# Fitting a minibinder to a GIY-YIG nuclease family protein

Let's begin with the surface that the binder covered on our target, a GIY-YIG nuclease family protein from an unclassified Methyloligella. Aromatic side chains from a helix joined aliphatic ones from a loop to form a hydrophobic patch, bordered by arginines, lysines and a histidine. The structures and binding effects that follow are a model's predictions, plausible but untested by experiment.

Target sequence: MSGGWVYVLTNKPNGILYTGVTADLSRRVWQHRSGLSAYFTKRYSLNRLVWCEFHESIEAAIQKERNMKHWPRTWKVRLVLAMNPDWDDLYETINQ

Starting binder, 78 residues: KPTIEQLLESLIPLIASYGGSVDRGEWERRFQAAVGSEAKLREVARDLIKAVKEEYKDQEMPEPMKEIISELEELLKQ

Predicted starting complex, target first:
């Protein structure tokens, strides 16, 4: 079964938001935190995982990520706050 | 030192992060078509800067957007 994750990174509470998709959330977020990422996320230190959602199909995760990239910011912020009102870094949580 | 390509590739998702009305898909397509041509990258950069400045003419542009646009403008003078 190959599922996938849609996720949101930020640099600070209510900061710059980056939406991504991956089959391996822990490894992908580790790469961002280690500076092994694209110029955009590295330039702004987008290392804090503030939201994620698992999809049983990677194709569904990819579609969700495409949709979210076109969402107004207020919709993305609302989604993050519903799961994570304090903008906590969820990285340690997903590694348990 | 960042290149025009790196700054332009970053500006598109940065605008989207702040909820701008810029069509992310259209600008990503224009960016990809320009990769490999400095002249085309400069043209896309000038066009996008113009679109962003028009969008923010009546409101304060976020500081990260001001910074990256300033860097782009400096490189475009060369």

The binder's first helix made most of the contacts. Its Leu14 lay against target Ile16, Phe40 and Tyr44, while its Ser17 hydrogen-bonded to the backbone of target Leu17. From the fourth helix, binder Glu71 formed a salt bridge with target Arg43. Each variant was made from the running best, initially this design, and all changes refer to the binder.

## Leu14→His + Arg24→Asn + Ile68→Val

This variant was predicted to bind far worse than the start, with no reliable placement on the target. A polar histidine may have suited Leu14's hydrophobic surroundings poorly, and valine shortened a side chain that had touched target Arg43. Any benefit from removing Arg24's positive charge beside target Lys69 was hidden.

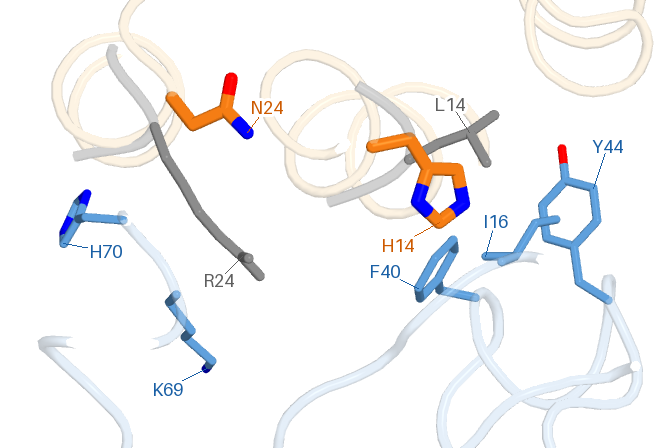
Leu14→His + Arg24→Asn overlaid on the earlier pose, with old side chains gray, new ones orange, and target Ile16, Phe40, Tyr44 and Lys69 blue. Dashes in these pictures mark polar contacts in a single prediction; the text follows the consensus of the predictions, so the two can differ.

## Pro2→Ile + Ser17→Ile + Arg24→Lys + Glu71→Asp

Predicted binding was again far worse, and the complex was too uncertain to read. Isoleucine lacks Ser17's hydroxyl, and aspartate has less reach than Glu71, so the polar links to target Leu17 and Arg43 may both have suffered.

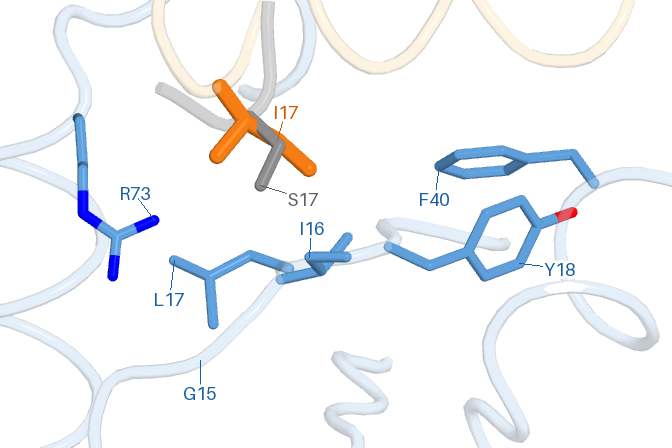
Ser17→Ile overlaid on the earlier pose, near target Ile16, Leu17 and Arg73.

## Leu7→Ala + Tyr18→Leu

These first-helix changes were also predicted to bind far worse. Binder Leu7 had only grazed target Tyr39, while binder Tyr18 had rested on target Ile16. Shrinking both perhaps removed useful packing, though no dependable structure emerged to show it.

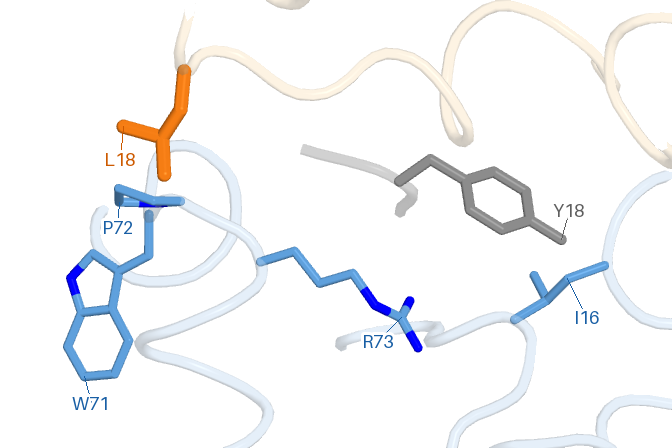
Tyr18→Leu overlaid on the earlier pose, near target Ile16, Trp71 and Arg73.

## Ser10→Gly + Leu14→Thr + Arg24→Asp + Ile68→Lys

Here the model predicted far worse binding and could not place the binder with confidence. Glycine may have loosened the first helix, threonine offered less hydrophobic surface than Leu14, and lysine put a positive charge where Ile68 had met target Arg43.

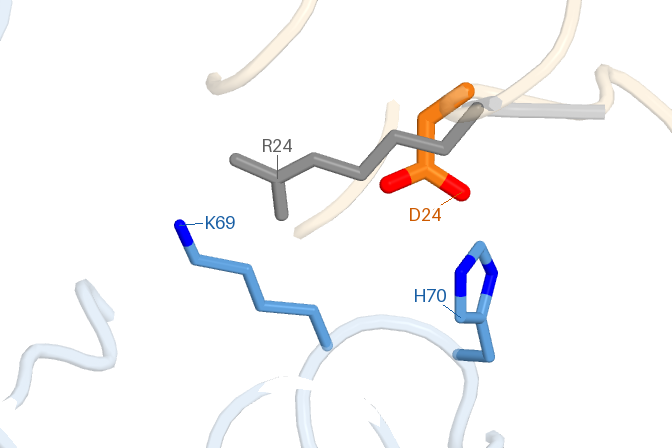
Arg24→Asp overlaid on the earlier pose, beside target Lys69 and His70.

## Ser10→Ala + Pro13→Gln

This pair was predicted to bind far better, and it became the running best. Locally, little changed. Ala10 kept serine's contact with target Tyr39 but lost the one with Phe40, and Gln13 touched target Phe40 just as proline had.

The gains appeared elsewhere. The backbone of binder Ala16 hydrogen-bonded to target Lys76, binder Ser17 added a hydrogen bond to target Arg73, and binder Ile68 reached target Tyr44. The charges of binder Arg24 and target Lys69 also moved apart. Why such distant effects? Alanine favors a helix more than serine does, and glutamine restores the backbone hydrogen-bond donor that proline lacks, so a more regular helix may have seated the whole binder better.

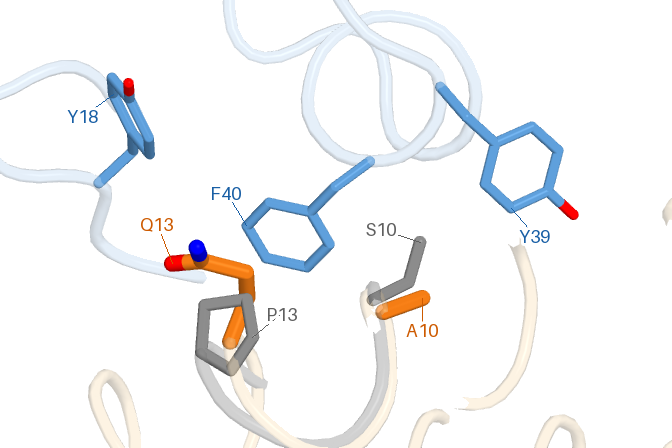
Ser10→Ala + Pro13→Gln with target Tyr18, Tyr39 and Phe40.

## Gln6→Gly + Ala16→Val + Arg24→Tyr

Predicted binding stayed about the same, so these changes were not kept. Val16 gained a contact with target Lys69, and Tyr24, on the second helix, touched target His70 as well as Lys69. However, Gly6 nearly lost target Tyr39, and binder Leu14 lost target Tyr44. The gains and losses may have cancelled.

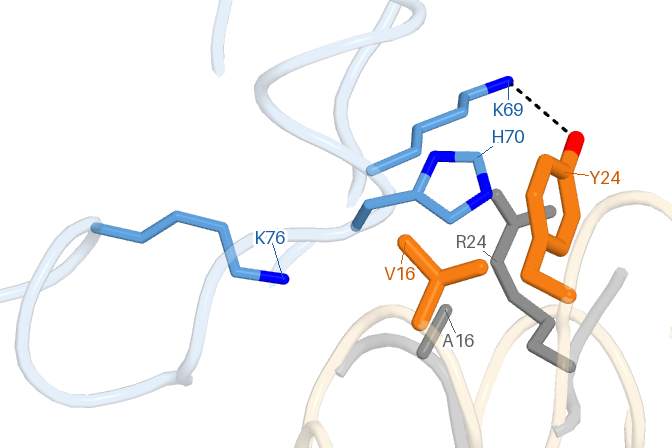
Ala16→Val + Arg24→Tyr with target Lys69, His70 and Lys76.

## Gln6→Leu + Leu14→Ile

The variant was predicted to bind far worse than the running best. Leu6 still touched target Tyr39, but Ile14 lost target Ile16 while keeping Phe40 and Tyr44. The like charges of binder Arg24 and target Lys69 also drew close again. Isoleucine branches nearer the backbone than leucine, which suggests that shape mattered at position 14 along with hydrophobicity.

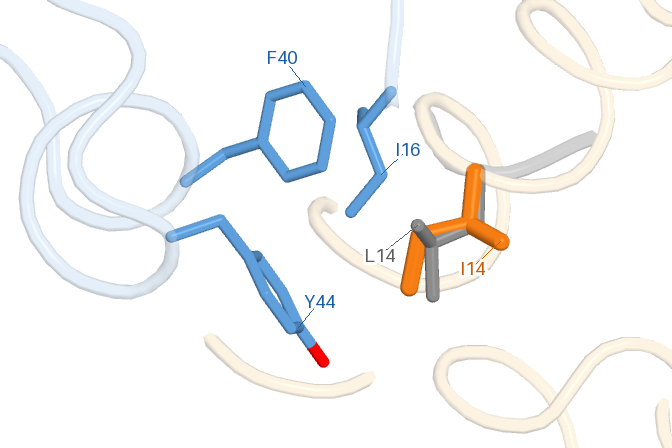
Leu14→Ile with target Ile16, Phe40 and Tyr44.

## Gln13→Met + Glu71→Ile

Far worse binding was predicted, without a trustworthy pose. Isoleucine could not replace Glu71's salt bridge to target Arg43. That is a plausible cause, although methionine's effect beside target Phe40 could not be separated from it.

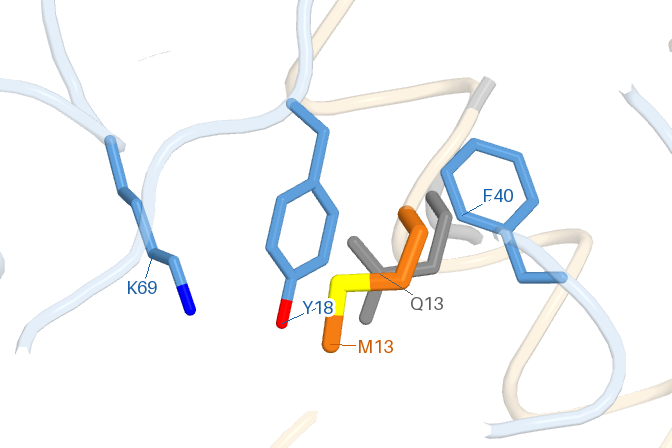
Gln13→Met with target Tyr18, Phe40 and Lys69.

## Leu14→Lys + Tyr18→Leu + Glu71→Leu

This combination, too, was predicted to bind far worse, and its placement was uncertain. The chemistry looked mismatched twice over, with a charge introduced at the hydrophobic patch and a hydrophobic residue opposite target Arg43. Binder position 18 also lost the ring that had touched target Ile16 and Arg73.

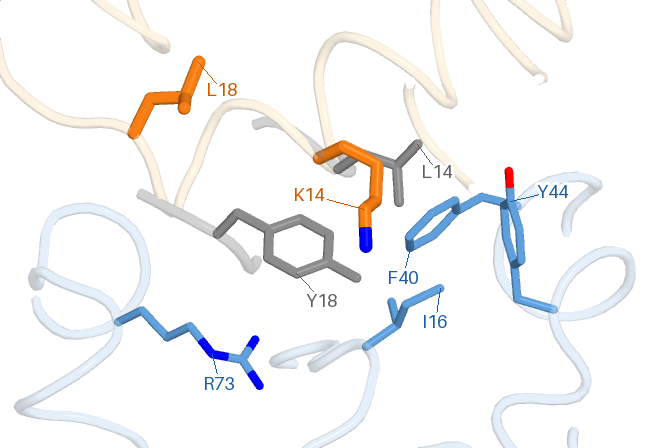
Leu14→Lys + Tyr18→Leu overlaid on the earlier pose, near target Ile16, Phe40, Tyr44 and Arg73.

## Gln6→Met + Leu7→Val + Ala10→Pro + Ala16→Leu

With these first-helix changes, predicted binding was far worse. Pro10 touched target Phe40 as well as Tyr39, but binder Pro2 and Val7 no longer held Tyr39, and binder Ile68 lost target Tyr44. Proline may have distorted the helix enough to outweigh its added contact.

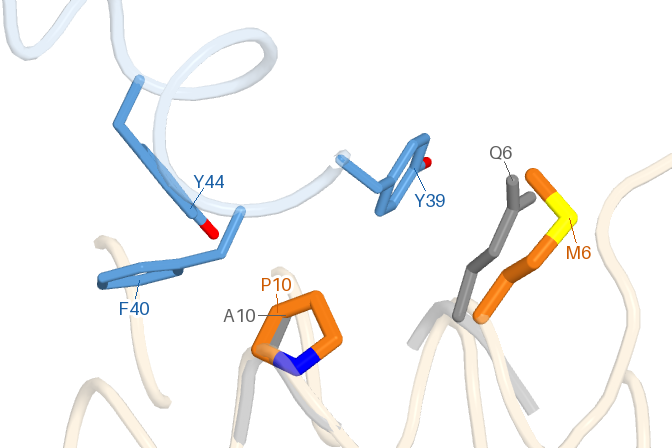
Gln6→Met + Ala10→Pro with target Tyr39, Phe40 and Tyr44.

## Ala10→Arg + Arg24→Lys + Glu67→Asp + Glu71→Ala

The model predicted far worse binding and settled on no clear arrangement. Alanine at 71 removed the acidic partner of target Arg43, while a bulky arginine at 10 may have crowded target Tyr39.

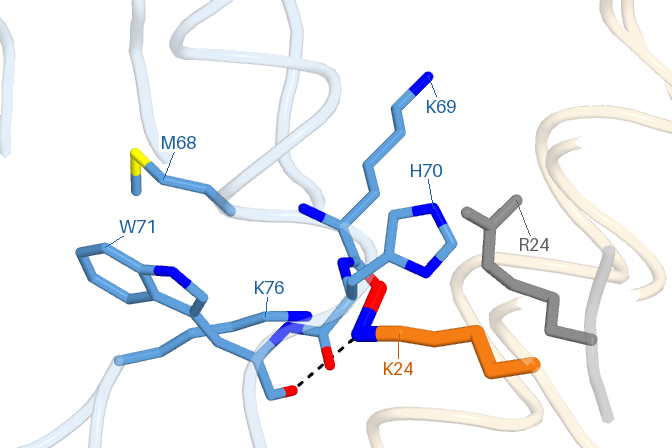
Arg24→Lys with target Lys69, His70, Trp71 and Lys76.

## Glu9→Asp + Ala16→Val + Arg24→Asn

This variant was predicted to bind better and took over as the running best. Val16 added packing against target Lys69 while keeping its backbone hydrogen bond to target Lys76. Asn24 exchanged arginine's packing on Lys69 for a hydrogen bond to that residue's backbone, and Asp9 merely brushed target Phe40. A neutral polar residue may have suited this basic edge better than arginine, but the credit belongs to the set.

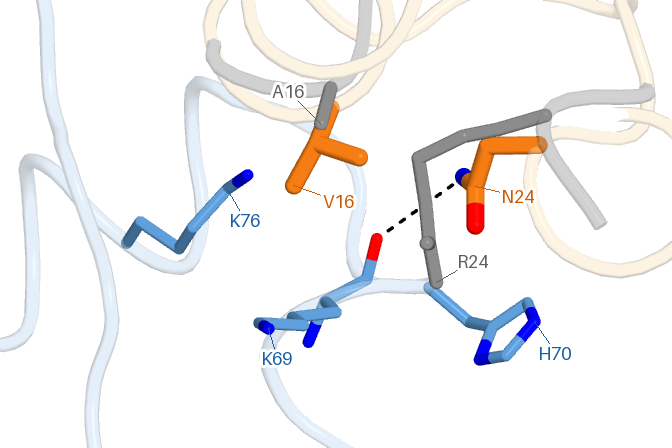
Ala16→Val + Arg24→Asn with target Lys69, His70 and Lys76.

## Val16→Asn + Asn24→Tyr

Binding was predicted to be essentially unchanged, and the running best stood. Asn16 kept valine's contacts and added hydrogen bonds to target Lys76 and the Lys69 backbone. Tyr24 gave up its predecessor's bond to that backbone for packing. Extra hydrogen bonds need not help, since polar groups must shed water to form them.

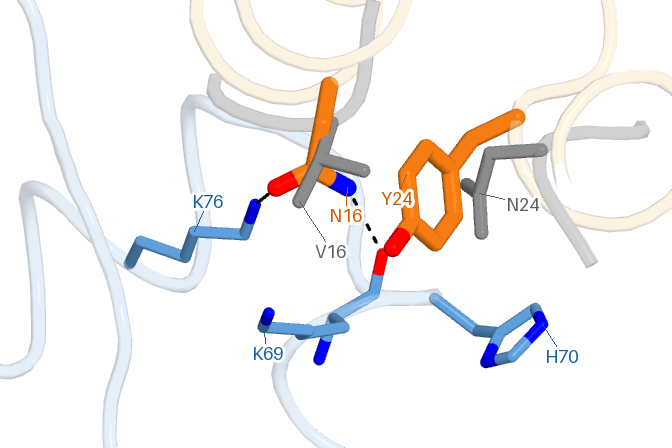
Val16→Asn + Asn24→Tyr with target Lys69, His70 and Lys76.

## Asp9→Leu + Leu14→Met + Ser17→Asn + Glu71→Asp

These changes were predicted to bind far worse, leaving no credible pose. The replacements at 14, 17 and 71 preserved their chemical class but altered size or shape. The contacts with the hydrophobic patch and with target Leu17 and Arg43 may therefore have depended on precise geometry.

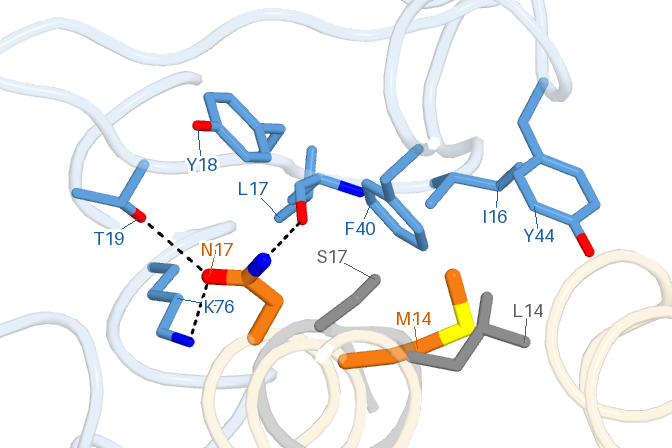
Leu14→Met + Ser17→Asn with target Ile16, Leu17, Phe40 and Tyr44.

## Lys1→Met + Gly25→Asp + Trp27→Tyr + Phe31→Lys

Better binding was predicted, and all four changes entered the running best. On the second helix, Gly25 had scarcely reached target His70, whereas Asp25 hydrogen-bonded to it. A carboxylate is a natural partner for histidine on a basic surface. The other three positions made no steady target contact before or after, though they could have contributed indirectly.

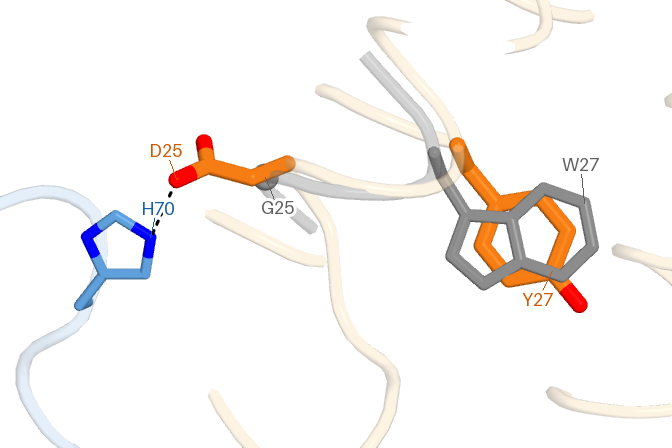
Gly25→Asp + Trp27→Tyr with target His70.

## Gln6→Gly + Ser17→Thr + Pro64→Thr + Glu71→Arg

The variant was predicted to bind far worse, and its position was unresolved. Arginine at 71 probably repelled target Arg43. Threonine also added a methyl group beside the hydroxyl at 17, and at 64 it replaced a proline that had lain against target Ile16 and Tyr44.

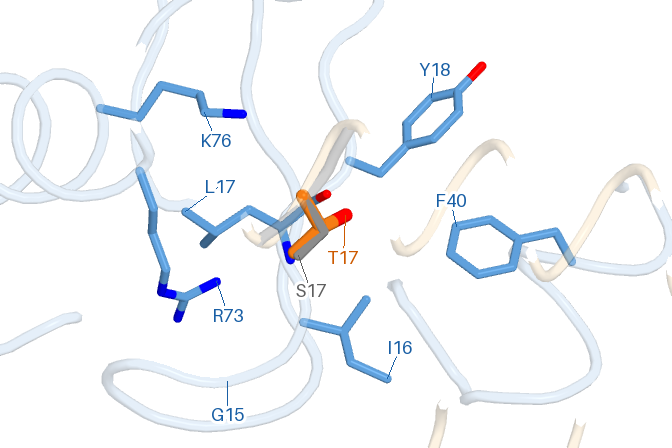
Ser17→Thr overlaid on the earlier pose, near target Leu17, Arg73 and Lys76.

## Gln6→Glu + Leu41→Ala + Leu75→Ala

Predicted binding held roughly level, and the changes were not carried forward. Glu6 touched target Tyr39 as glutamine had, and positions 41 and 75 remained without steady target contacts. Target Arg43 gained a salt bridge from binder Glu67 but lost packing from binder Ile68, perhaps an even trade.

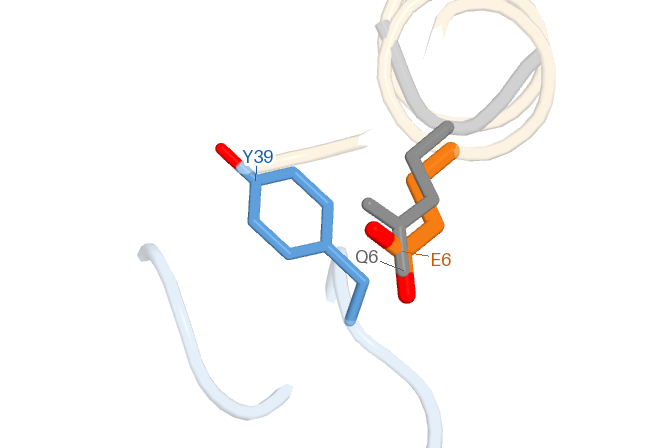
Gln6→Glu with target Tyr39.

## The changes taken together

The best design overall carried Lys1→Met + Glu9→Asp + Ser10→Ala + Pro13→Gln + Ala16→Val + Arg24→Asn + Gly25→Asp + Trp27→Tyr + Phe31→Lys. It was predicted to bind far better than the start, with a confidently modelled interface.

Final sequence: MPTIEQLLDALIQLIVSYGGSVDNDEYERRKQAAVGSEAKLREVARDLIKAVKEEYKDQEMPEPMKEIISELEELLKQ

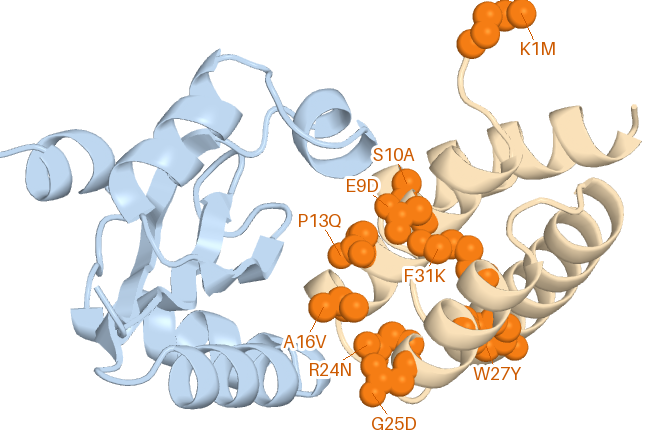
The final complex, with the target pale blue, the binder pale orange, and side chains that differ from the start as orange spheres.

So what did this target want? The predictions favored a first helix with helix-friendly residues, Ala10 and Gln13, against target Tyr39 and Phe40. They favored leucine at 14 on target Ile16 and Phe40, a small serine at 17 bonding to target Leu17 and Arg73, and tyrosine at 18 against that arginine. On the fourth helix, binder Pro64 and Ile68 covered target Tyr44, while Glu71 supplied a long acidic partner for target Arg43.

The basic edge was more permissive. Binder positions 16 and 24 accepted several uncharged side chains, and aspartate at 25 offered a hydrogen bond to target His70.

The predictions disfavored proline at 10 or 13, and every variant that replaced binder Leu14, Ser17, Tyr18 or Glu71. Those replacements always came with other changes, so their individual costs remain inferences, but these are the residues to preserve first.